Fitting an antibody to an aromatic patch on YbeY

An exposed aromatic patch surrounded by charges poses a chemical problem: a binder must cover oily rings without stranding the polar groups beside them. This site on the endoribonuclease YbeY, from Burkholderiaceae, is such a surface, and the binder is an antibody Fv. Every structure and change in binding described here is predicted, not measured.

Target: MNKLPSIELQYASAALKNKVMSIASEKEIGQWAKKCFTNFGRITVRFINKAEAHDLNLFFRGFDKPSNVLTFPYHSKDEAIDADIVLCMPIVCLEAKVQGKSVKDHLAHLLIHGCLHAQGHDHMSKTQTKKMEALEIKLLASIGIGNPY

Starting design: VH: DVQLQESGPSLVKPSQTLSLTCSVTGDSISKGVWSWIRKFPGNRLEYMGYVLYFGGIDYNPSLKSRISITRDTSKNQYYLDLNSVTTEDTATYYCANNQMSYWGQGTLVTVSA VL: DIVLTQSPATLSVTPGNSVSLSCRASQSVSQNLHWYQQKSHESPRLLIKFATQSVSGIPSRFSGSGSGTDFTLSINSVETEDFGMYFCQQSEKSPFTFGGGTKLEIK

Predicted structure:
């Protein structure tokens, strides 16, 4: 029984696609996302610029700034996975530079972070934060990336 | 000025499909979030679902087996289809944008034999 | 589903007085709580977004407070045009849900 979602990639522009492909292949990105799930379904990963990220963050969270990653889960508990994960590539690149990480490692971390949110994980409390970070560390290790914390 | 306008039949028979159109002027549905809400007799509001401009669609689970929200960006319209209606689907139906900052006038749909 | 409980169900007030309307969520909605007014034969109107944020074109006598599970809509010096229904709505978790409403009526 194969309990893995299908992964679809979207790019807001050809320039974004070229940028992302210079960092990681679509196969790699798909494999990173699949490692996060144990159920059938569909995940869309959309790569966007700051303006689109700003509008989404303002509308859904009320913050007048772009976000690095936003997650839109559409499934209920025990249903097949159905979610969108939206990544702001300029912010990903900036954060990687500031934190001294490779862009590839930071992108993988933020994608895994978004995928855990798609499954209902959260960091609203100290306990939730520790649990979610532990899962992130484990998943990153399984793809050869060190503890980001 | 942003305006939303619902259109469609005011009377639908049980077991049929309720189909409504929301026509939008003054803003493009190629951005933002576009929702359907209904108000039952007795002032109860129910959020039915939304469509995101990049294709994501969220449905209220209570309706998920019967509801479809679609759009036509070339006409700047989005649509509601609700299958297999019963008299319990009698309500005023609204379309709305974003944080529901703009609402249509609402259209009363009666489900009756 | 996140249940929003509004109280009181009906609030009678003399114009000029101030009132507070309560909305309680069955679990935390952070600040993703919005307030609407609906007068007879009209569409709902957004009054307050994200618990406390003002909305363009809404009189300053309307204000919101709270976070997490407990939220309040305050109306300072109620005017006759303010009578009608008031609803809270959460956007933290799908499905988005509305409260049962508070009817504000003249005393």
């Amino acid at each position: 029984m194969n309990k893995l979602p299908s992964i679809e990639l979207q790019y807001a522009s050809a320039a974004l696609k070229n940028k992302v492909m210079s960092i990681a292949s679509e196969k790699e990105i798909g494999q990173w996302a699949k490692k996060c799930f144990t159920n059938f379904g569909r995940i869309t990963v959309r790569f966007i610029n700051k303006a689109e990220a700003h509008d989404l963050n303002l509308f859904f969270r009320g913050f007048d700034k772009p976000s690095n990653v936003l997650t839109f889960p559409y499934h209920s508990k025990d249903e097949a996975i159905d979610a969108d994960i939206v990544l702001c590539m300029p912010i990903v690149c900036l954060e990687a530079k500031v934190q001294g990480k490779s862009v590839k490692d930071h992108l993988a971390h933020l994608l895994i972070h978004g995928c855990l949110h798609a499954q209902g994980h959260d960091h609203m409390s100290k306990t939730q934060t520790k649990k979610m970070e532990a899962l992130e560390i484990k998943l990153l290790a399984s793809i050869g990336i060190g503890n980001p914390y | 000025d942003v305006q939303l306008q619902e259109s469609g039949p005011s009377l639908v028979k049980p077991s049929q499909t309720l189909s409504l159109t929301c026509s939008v002027t003054g803003d493009s549905i190629s951005k933002g979030v576009w929702s359907w809400i209904r108000k039952f007799p007795g002032n109860r509001l129910e959020y039915m679902g939304y469509v995101l401009y990049f294709g994501g669609i969220d449905y209220n689970p209570s309706l998920k087996s019967r509801i479809s929200i679609t759009r036509d960006t070339s006409k700047n319209q989005y649509y509601l289809d609700l299958n297999s209606v019963t008299t319990e689907d009698t309500a005023t139906y609204y379309c709305a944008n974003n944080q529901m900052s703009y609402w249509g006038q609402g259209t009363l749909v009666t489900v009756s034999a | 589903d996140i249940v929003l409980t509004q109280s009181p169900a009906t609030l009678s007030v003399t114009p000029g007085n101030s009132v507070s309307l309560s909305c309680r969520a069955s679990q935390s909605v952070s600040q993703n709580l919005h307030w609407y007014q609906q007068k007879s034969h009209e569409s709902p109107r957004l009054l307050i977004k994200f618990a406390t944020q003002s909305v363009s074109g809404i009189p300053s006598r309307f204000s919101g407070s709270g976070s997490g599970t407990d939220f309040t809509l305050s109306i300072n010096s109620v005017e006759t045009e303010d009578f009608g229904m008031y609803f809270c709505q959460q956007s933290e978790k799908s499905p988005f849900t509305f409260g049962g409403g508070t009817k504000l009526e003249i005393k």

Antibody residues are marked HC (heavy chain) or LC (light chain), and unmarked residues belong to the target. Numbering is sequential along each chain.

At the start, HC Phe54 in the CDR-H2 loop sits among Arg46, Leu56, Phe72, Asp84 and Val86, while HC Tyr53 hydrogen-bonds to Glu52. Loops from both chains meet the helical stretch holding Phe59, Phe60 and Arg61. Each round mutates the best design so far.

Problem: In round 1, what do HC Y50E, Y53F and G56K do to CDR-H2?

Solution: The variant is expected to be a much weaker binder. It removes the ring that meets Phe60 and the hydroxyl available to Glu52, and adds a lysine near Tyr74 and Asp84. No reliable pose emerges to show which matters.

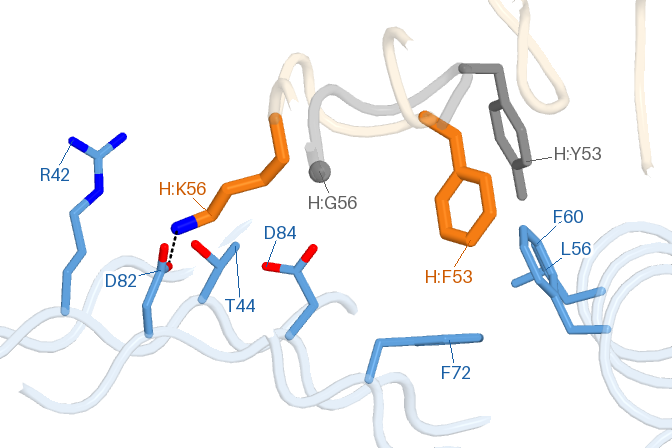
HC Y53F and G56K near target Leu56, Phe72 and Asp84, with old side chains gray, new ones orange and target residues blue. Each close-up shows one of several predicted models, with close polar atoms joined by dashes; only those that persist from model to model count as bonds in the text.

Problem: How does round 2 fare with HC V33S, HC N98V and LC N32I?

Solution: A stronger binder is expected, and all three mutations carry forward. HC Ser33 gives up valine's contacts with Phe59 and Phe60, but HC Val98 in CDR-H3 meets Phe60, where asparagine met Phe59. LC Ile32 in CDR-L1 settles against Arg61, previously only grazed. These nonpolar contacts may outweigh the losses, which include HC Tyr50 leaving Phe60 and HC Gln99 losing its bond to the Phe59 backbone.

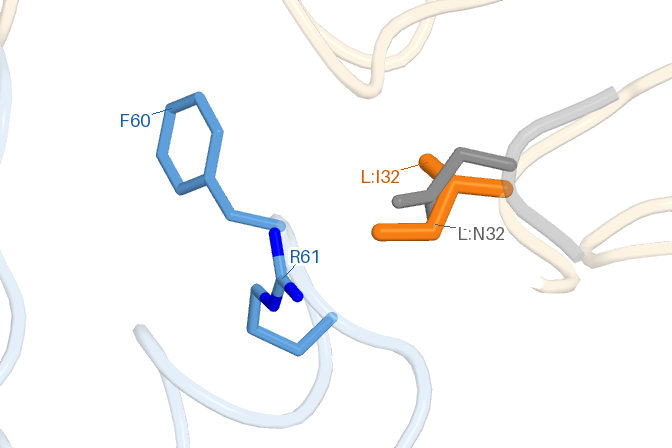
LC N32I beside target Phe60 and Arg61.

Problem: What follows from HC F54Y with LC I32E and Q53T in round 3?

Solution: This design is expected to bind far more weakly, and its pose is uncertain. A hydroxyl may fit poorly where HC Phe54 nestles, but the packing on Arg61 and LC Gln53's bond to the Gly62 backbone are also at risk.

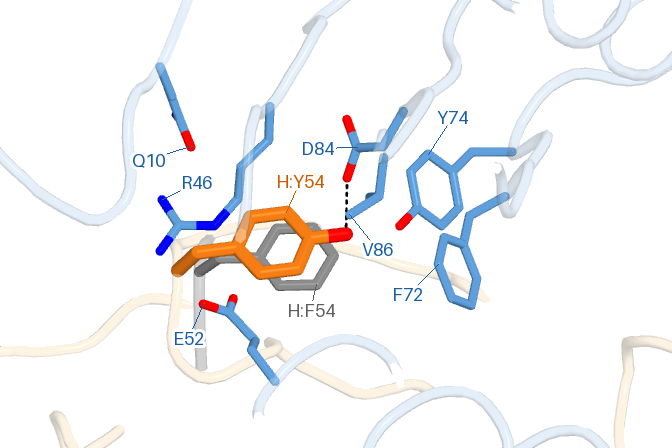
HC F54Y among target Arg46, Phe72 and Asp84.

Problem: Round 4 tries HC Y50I, F54Q and Q99F. What happens?

Solution: The prediction is a much weaker binder, with no dependable pose. Polar glutamine probably replaces a ring poorly against Leu56, Phe72 and Val86. The other mutations alter residues resting on Tyr74 and Phe59.

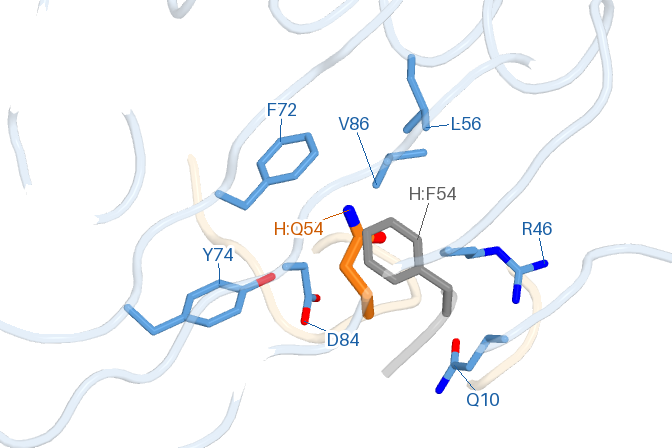
HC F54Q among target Leu56, Phe72 and Val86.

Problem: Where do HC F54E, HC I57Y and LC S30R lead in round 5?

Solution: Far weaker binding is expected, and the complex cannot be placed confidently. HC Ile57 and LC Ser30 only brush the target, so suspicion falls on the glutamate, which would bring negative charge toward Asp84 and its oily neighbors.

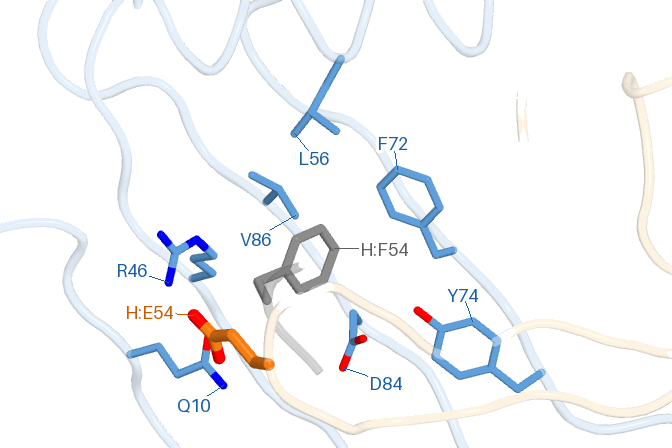
HC F54E, overlaid on the earlier pose, near target Phe72 and Asp84.

Problem: What about HC I57G with LC Q31K and Q53K in round 6?

Solution: The result is expected to be a weaker binder. LC Lys53 keeps the bond to the Gly62 backbone and HC Gly57 still grazes Tyr74, while LC Lys31 loses glutamine's bond to the Arg61 backbone. Extra positive charge near that arginine, or a floppier CDR-H2, could contribute.

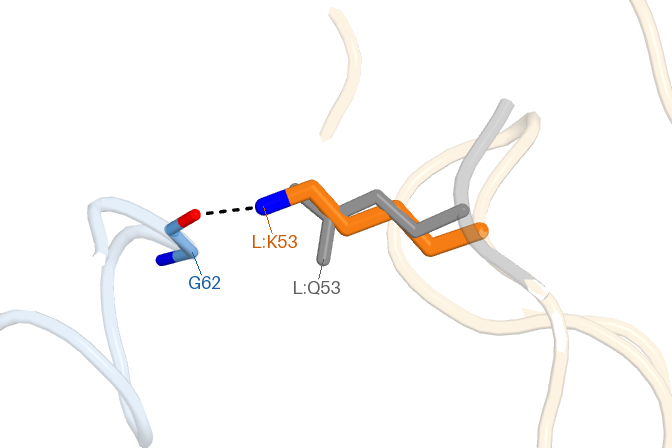
LC Q53K beside target Gly62.

Problem: Round 7 combines HC L52Y, F54K and D58N with LC I32L. How does it compare?

Solution: It is expected to be a much weaker binder. All four original residues lie against the target, covering Phe60, Arg61, Phe72 and Tyr74 between them. Burying a lysine is plausibly costly, though there is no trustworthy pose to check.

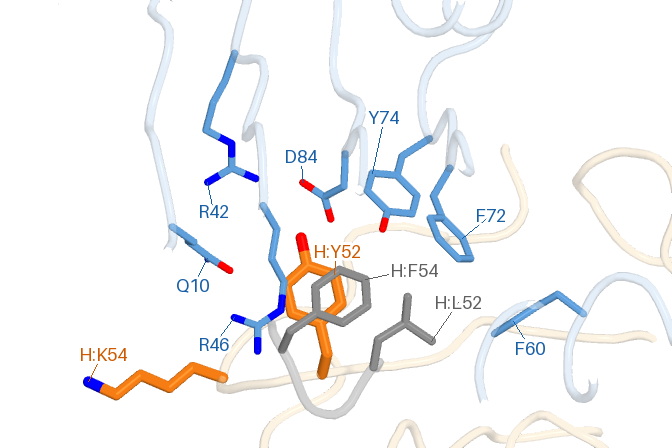
HC F54K and L52Y, overlaid on the earlier pose, near target Phe60, Phe72 and Tyr74.

Problem: What do HC F54G and V98Y with LC S28L and Q53D yield in round 8?

Solution: Predicted binding falls sharply, leaving the pose unresolved. Glycine would vacate the space beside Leu56 and Phe72, and tyrosine may be too large for valine's place against Phe60.

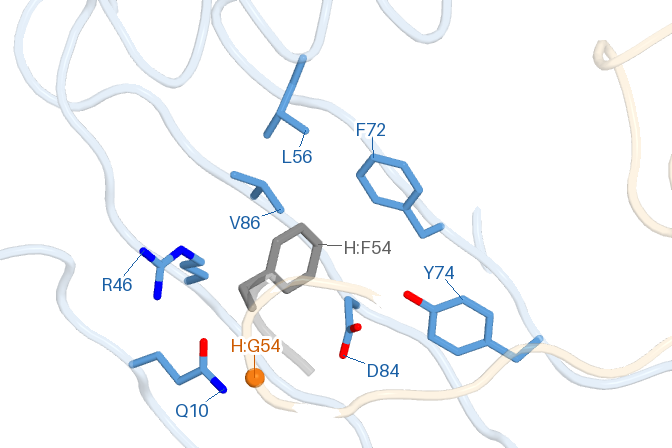
HC F54G, overlaid on the earlier pose, near target Leu56, Phe72 and Val86.

Problem: In round 9, what comes of HC Y53S with LC Q31N, I32S and Q53K?

Solution: A far weaker binder is expected. The new contacts are uncertain, but the serines are probably too short to replace tyrosine against Glu52 and Leu56, or isoleucine against Arg61.

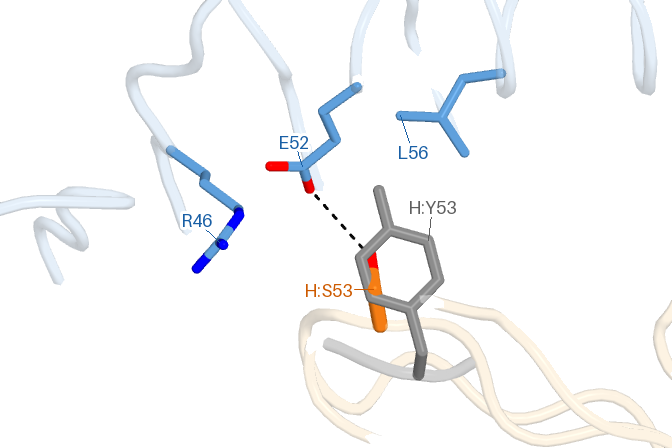
HC Y53S near target Arg46, Glu52 and Leu56.

Problem: How do HC I57M, LC I32A and LC F50W perform in round 10?

Solution: Together they are expected to make a much weaker binder. HC Met57 still skims Tyr74, and LC Trp50 in CDR-L2 keeps phenylalanine's partners, but LC Ala32 no longer reaches Arg61. Also gone are LC Glu92's salt bridge to Arg61, LC Gln53's bond to Gly62 and HC Tyr50's contact with Tyr74. Shrinking one side chain while enlarging another may upset the wider fit.

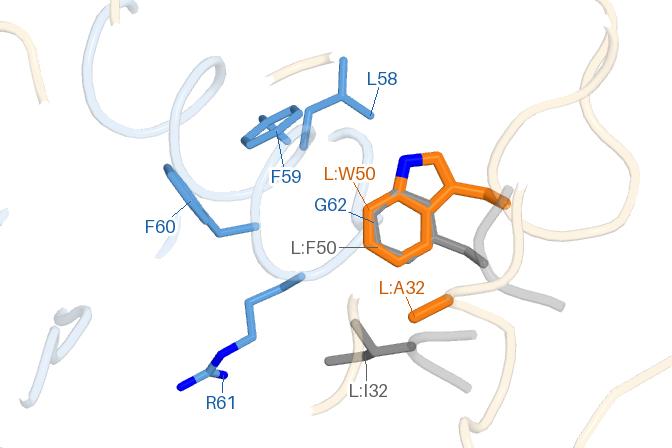
LC F50W and I32A beside target Phe60, Arg61 and Gly62.

Problem: Round 11 brings LC S30G, K93S and S94T. What changes?

Solution: This variant is expected to be a stronger binder and becomes the best design so far. LC Gly30 drops a faint contact with Met124, LC Ser93 stays clear of the target, and LC Thr94 in CDR-L3 now grazes Pro73. Such small differences do not explain the gain.

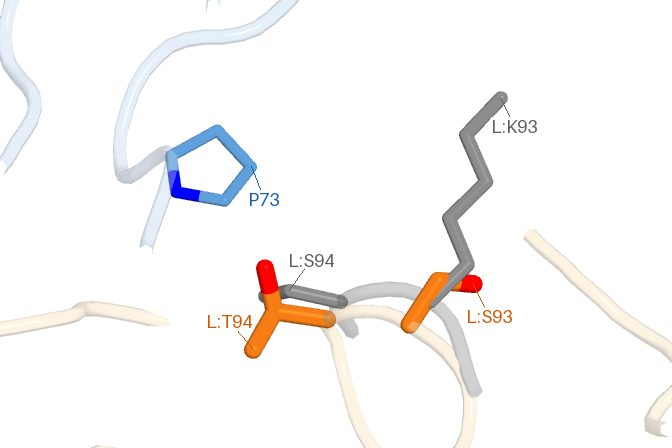
LC S94T and K93S near target Pro73.

Problem: What is the effect of HC F54Y, G56L and D58K with LC S91G in round 12?

Solution: Binding is predicted to be far weaker, without a credible pose. Three larger side chains may crowd CDR-H2 where it approaches Tyr74 and Asp84.

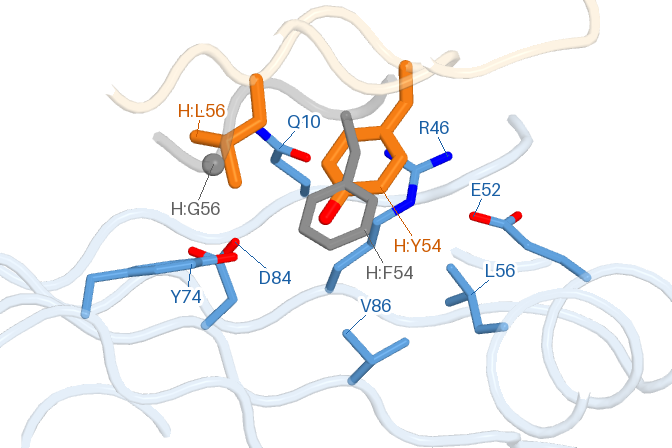
HC F54Y and G56L near target Arg46, Tyr74 and Asp84.

Problem: How does round 13 turn out with HC Y53S, D58S and M100L plus LC I32S?

Solution: A weaker binder is expected. HC Ser53 lets go of Glu52 and Leu56, LC Ser32 lets go of Arg61, and salt bridges to Arg61 and Glu79 disappear. HC Ser58 still meets Tyr74, and HC Leu100 remains out of contact. New contacts with Pro73 and Tyr74 apparently do not compensate.

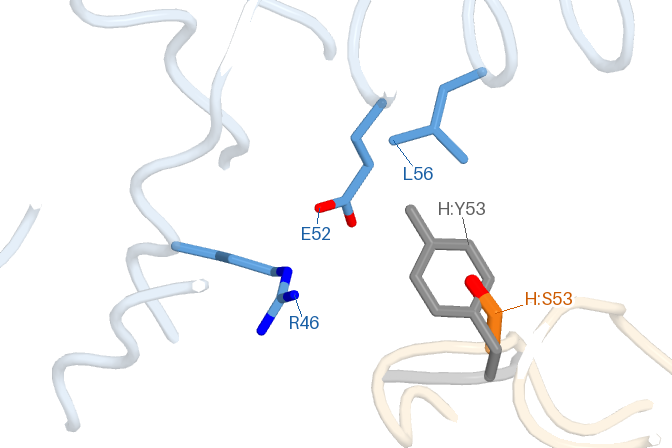
HC Y53S beside target Glu52 and Leu56.

Problem: Round 14 pairs HC F54M and Q99R with LC S91D and E92D. What results?

Solution: The design is expected to be a much weaker binder, and its placement is unclear. Methionine is oily but lacks the flat ring that meets Phe72. Residues facing Phe59 and Arg61 change too, so the cause stays open.

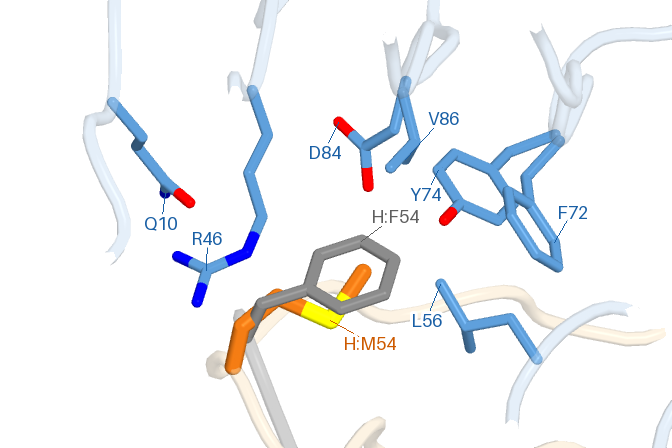
HC F54M, overlaid on the earlier pose, among target Leu56, Phe72 and Val86.

Problem: What happens with HC Y50S, Y53F and F54L in round 15?

Solution: Much weaker binding is predicted, with no settled pose. The loop sheds a ring at Tyr74, a hydroxyl at Glu52 and a ring at Phe72, and any of these losses could matter.

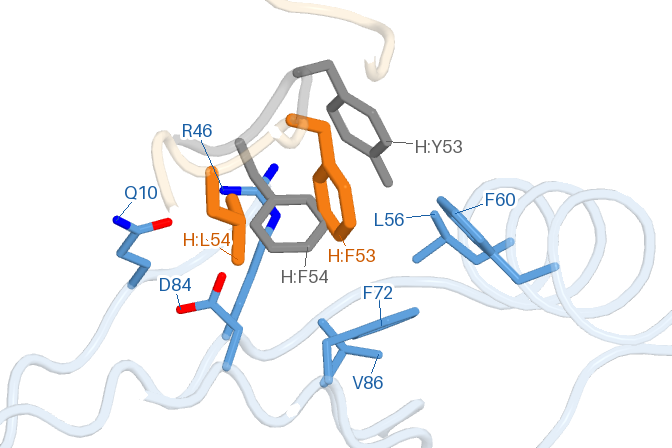
HC F54L and Y53F near target Arg46, Leu56 and Phe72.

Problem: In round 16, what do HC D58S and M100P with LC Q31N and F96W produce?

Solution: They are expected to give a stronger binder, and all four are kept. HC Ser58 retains aspartate's packing on Tyr74 and adds a hydrogen bond to its backbone, while HC Lys64 loses its own. The larger ring of LC Trp96 reaches Phe60, which phenylalanine did not. LC Asn31 only brushes Arg61, and HC Pro100 makes no lasting contact. Elsewhere, packing grows at Phe59, Tyr74 and Ser76, so fuller coverage of the aromatic patch is a plausible explanation.

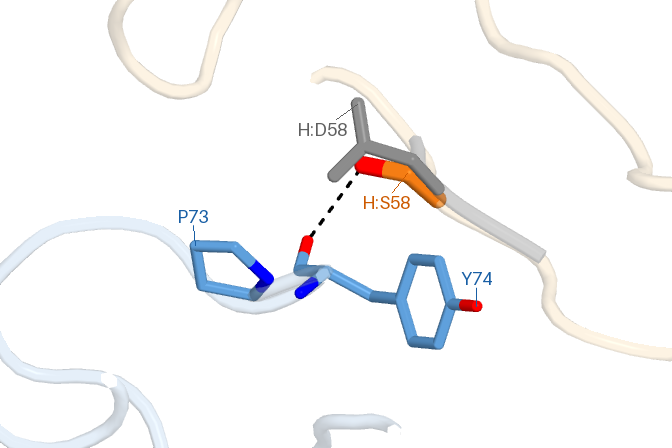
HC D58S beside target Pro73 and Tyr74.

Problem: How do LC I32T, F50L and W96I fare in round 17?

Solution: The variant is expected to be a far weaker binder. LC Thr32 still meets Arg61, but LC Leu50 trades Phe60, Arg61 and Gly62 for Leu58, and LC Ile96 loses Phe60. Several heavy-chain contacts with Tyr74 vanish, although LC Asn31 gains a bond to Gly62. The two rings may help hold the antibody in position.

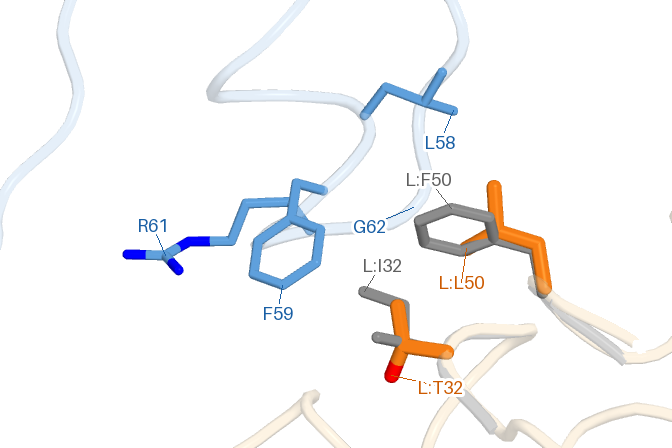
LC F50L and I32T near target Leu58, Arg61 and Gly62, with the old binder overlaid on the new pose.

The best design overall comes from round 16. It has a confidently modelled interface and is expected to be a much stronger binder than the start. It carries HC V33S, D58S, N98V and M100P, with LC S30G, Q31N, N32I, K93S, S94T and F96W.

Final design: VH: DVQLQESGPSLVKPSQTLSLTCSVTGDSISKGSWSWIRKFPGNRLEYMGYVLYFGGISYNPSLKSRISITRDTSKNQYYLDLNSVTTEDTATYYCANVQPSYWGQGTLVTVSA VL: DIVLTQSPATLSVTPGNSVSLSCRASQSVGNILHWYQQKSHESPRLLIKFATQSVSGIPSRFSGSGSGTDFTLSINSVETEDFGMYFCQQSESTPWTFGGGTKLEIK

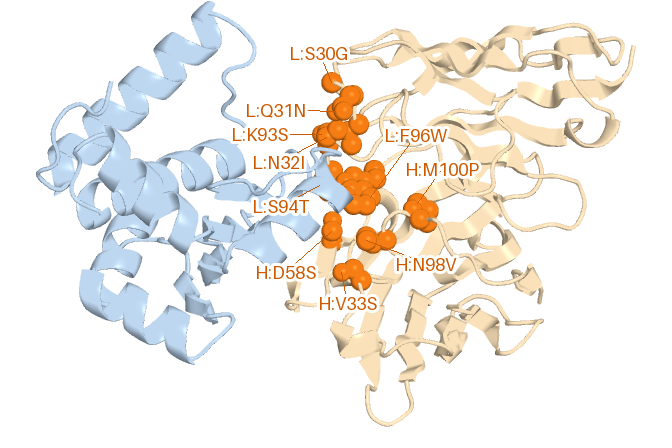
The final complex, with the target pale blue, the binder pale orange and side chains that differ from the start as orange spheres.

What does this target want? Because mutations always come in groups, each preference is an inference. In CDR-H2, the predictions favor HC Phe54 against Leu56, Phe72 and Val86, and HC Tyr53, with a ring for Leu56 and a hydroxyl for Glu52. Around Tyr74 they favor aromatic HC Tyr50, aliphatic HC Leu52 and the small hydrogen-bonding HC Ser58 and LC Thr94. On the helix, they favor compact, nonpolar HC Val98 and LC Ile32, with the rings of LC Phe50 and LC Trp96 covering Phe60.

The predictions argue most consistently against replacing HC Phe54: every design that does so is expected to bind far more weakly, even with tyrosine, leucine or methionine there. They also discourage shrinking HC Tyr53 or LC Ile32, and trading the two light-chain rings for aliphatic side chains.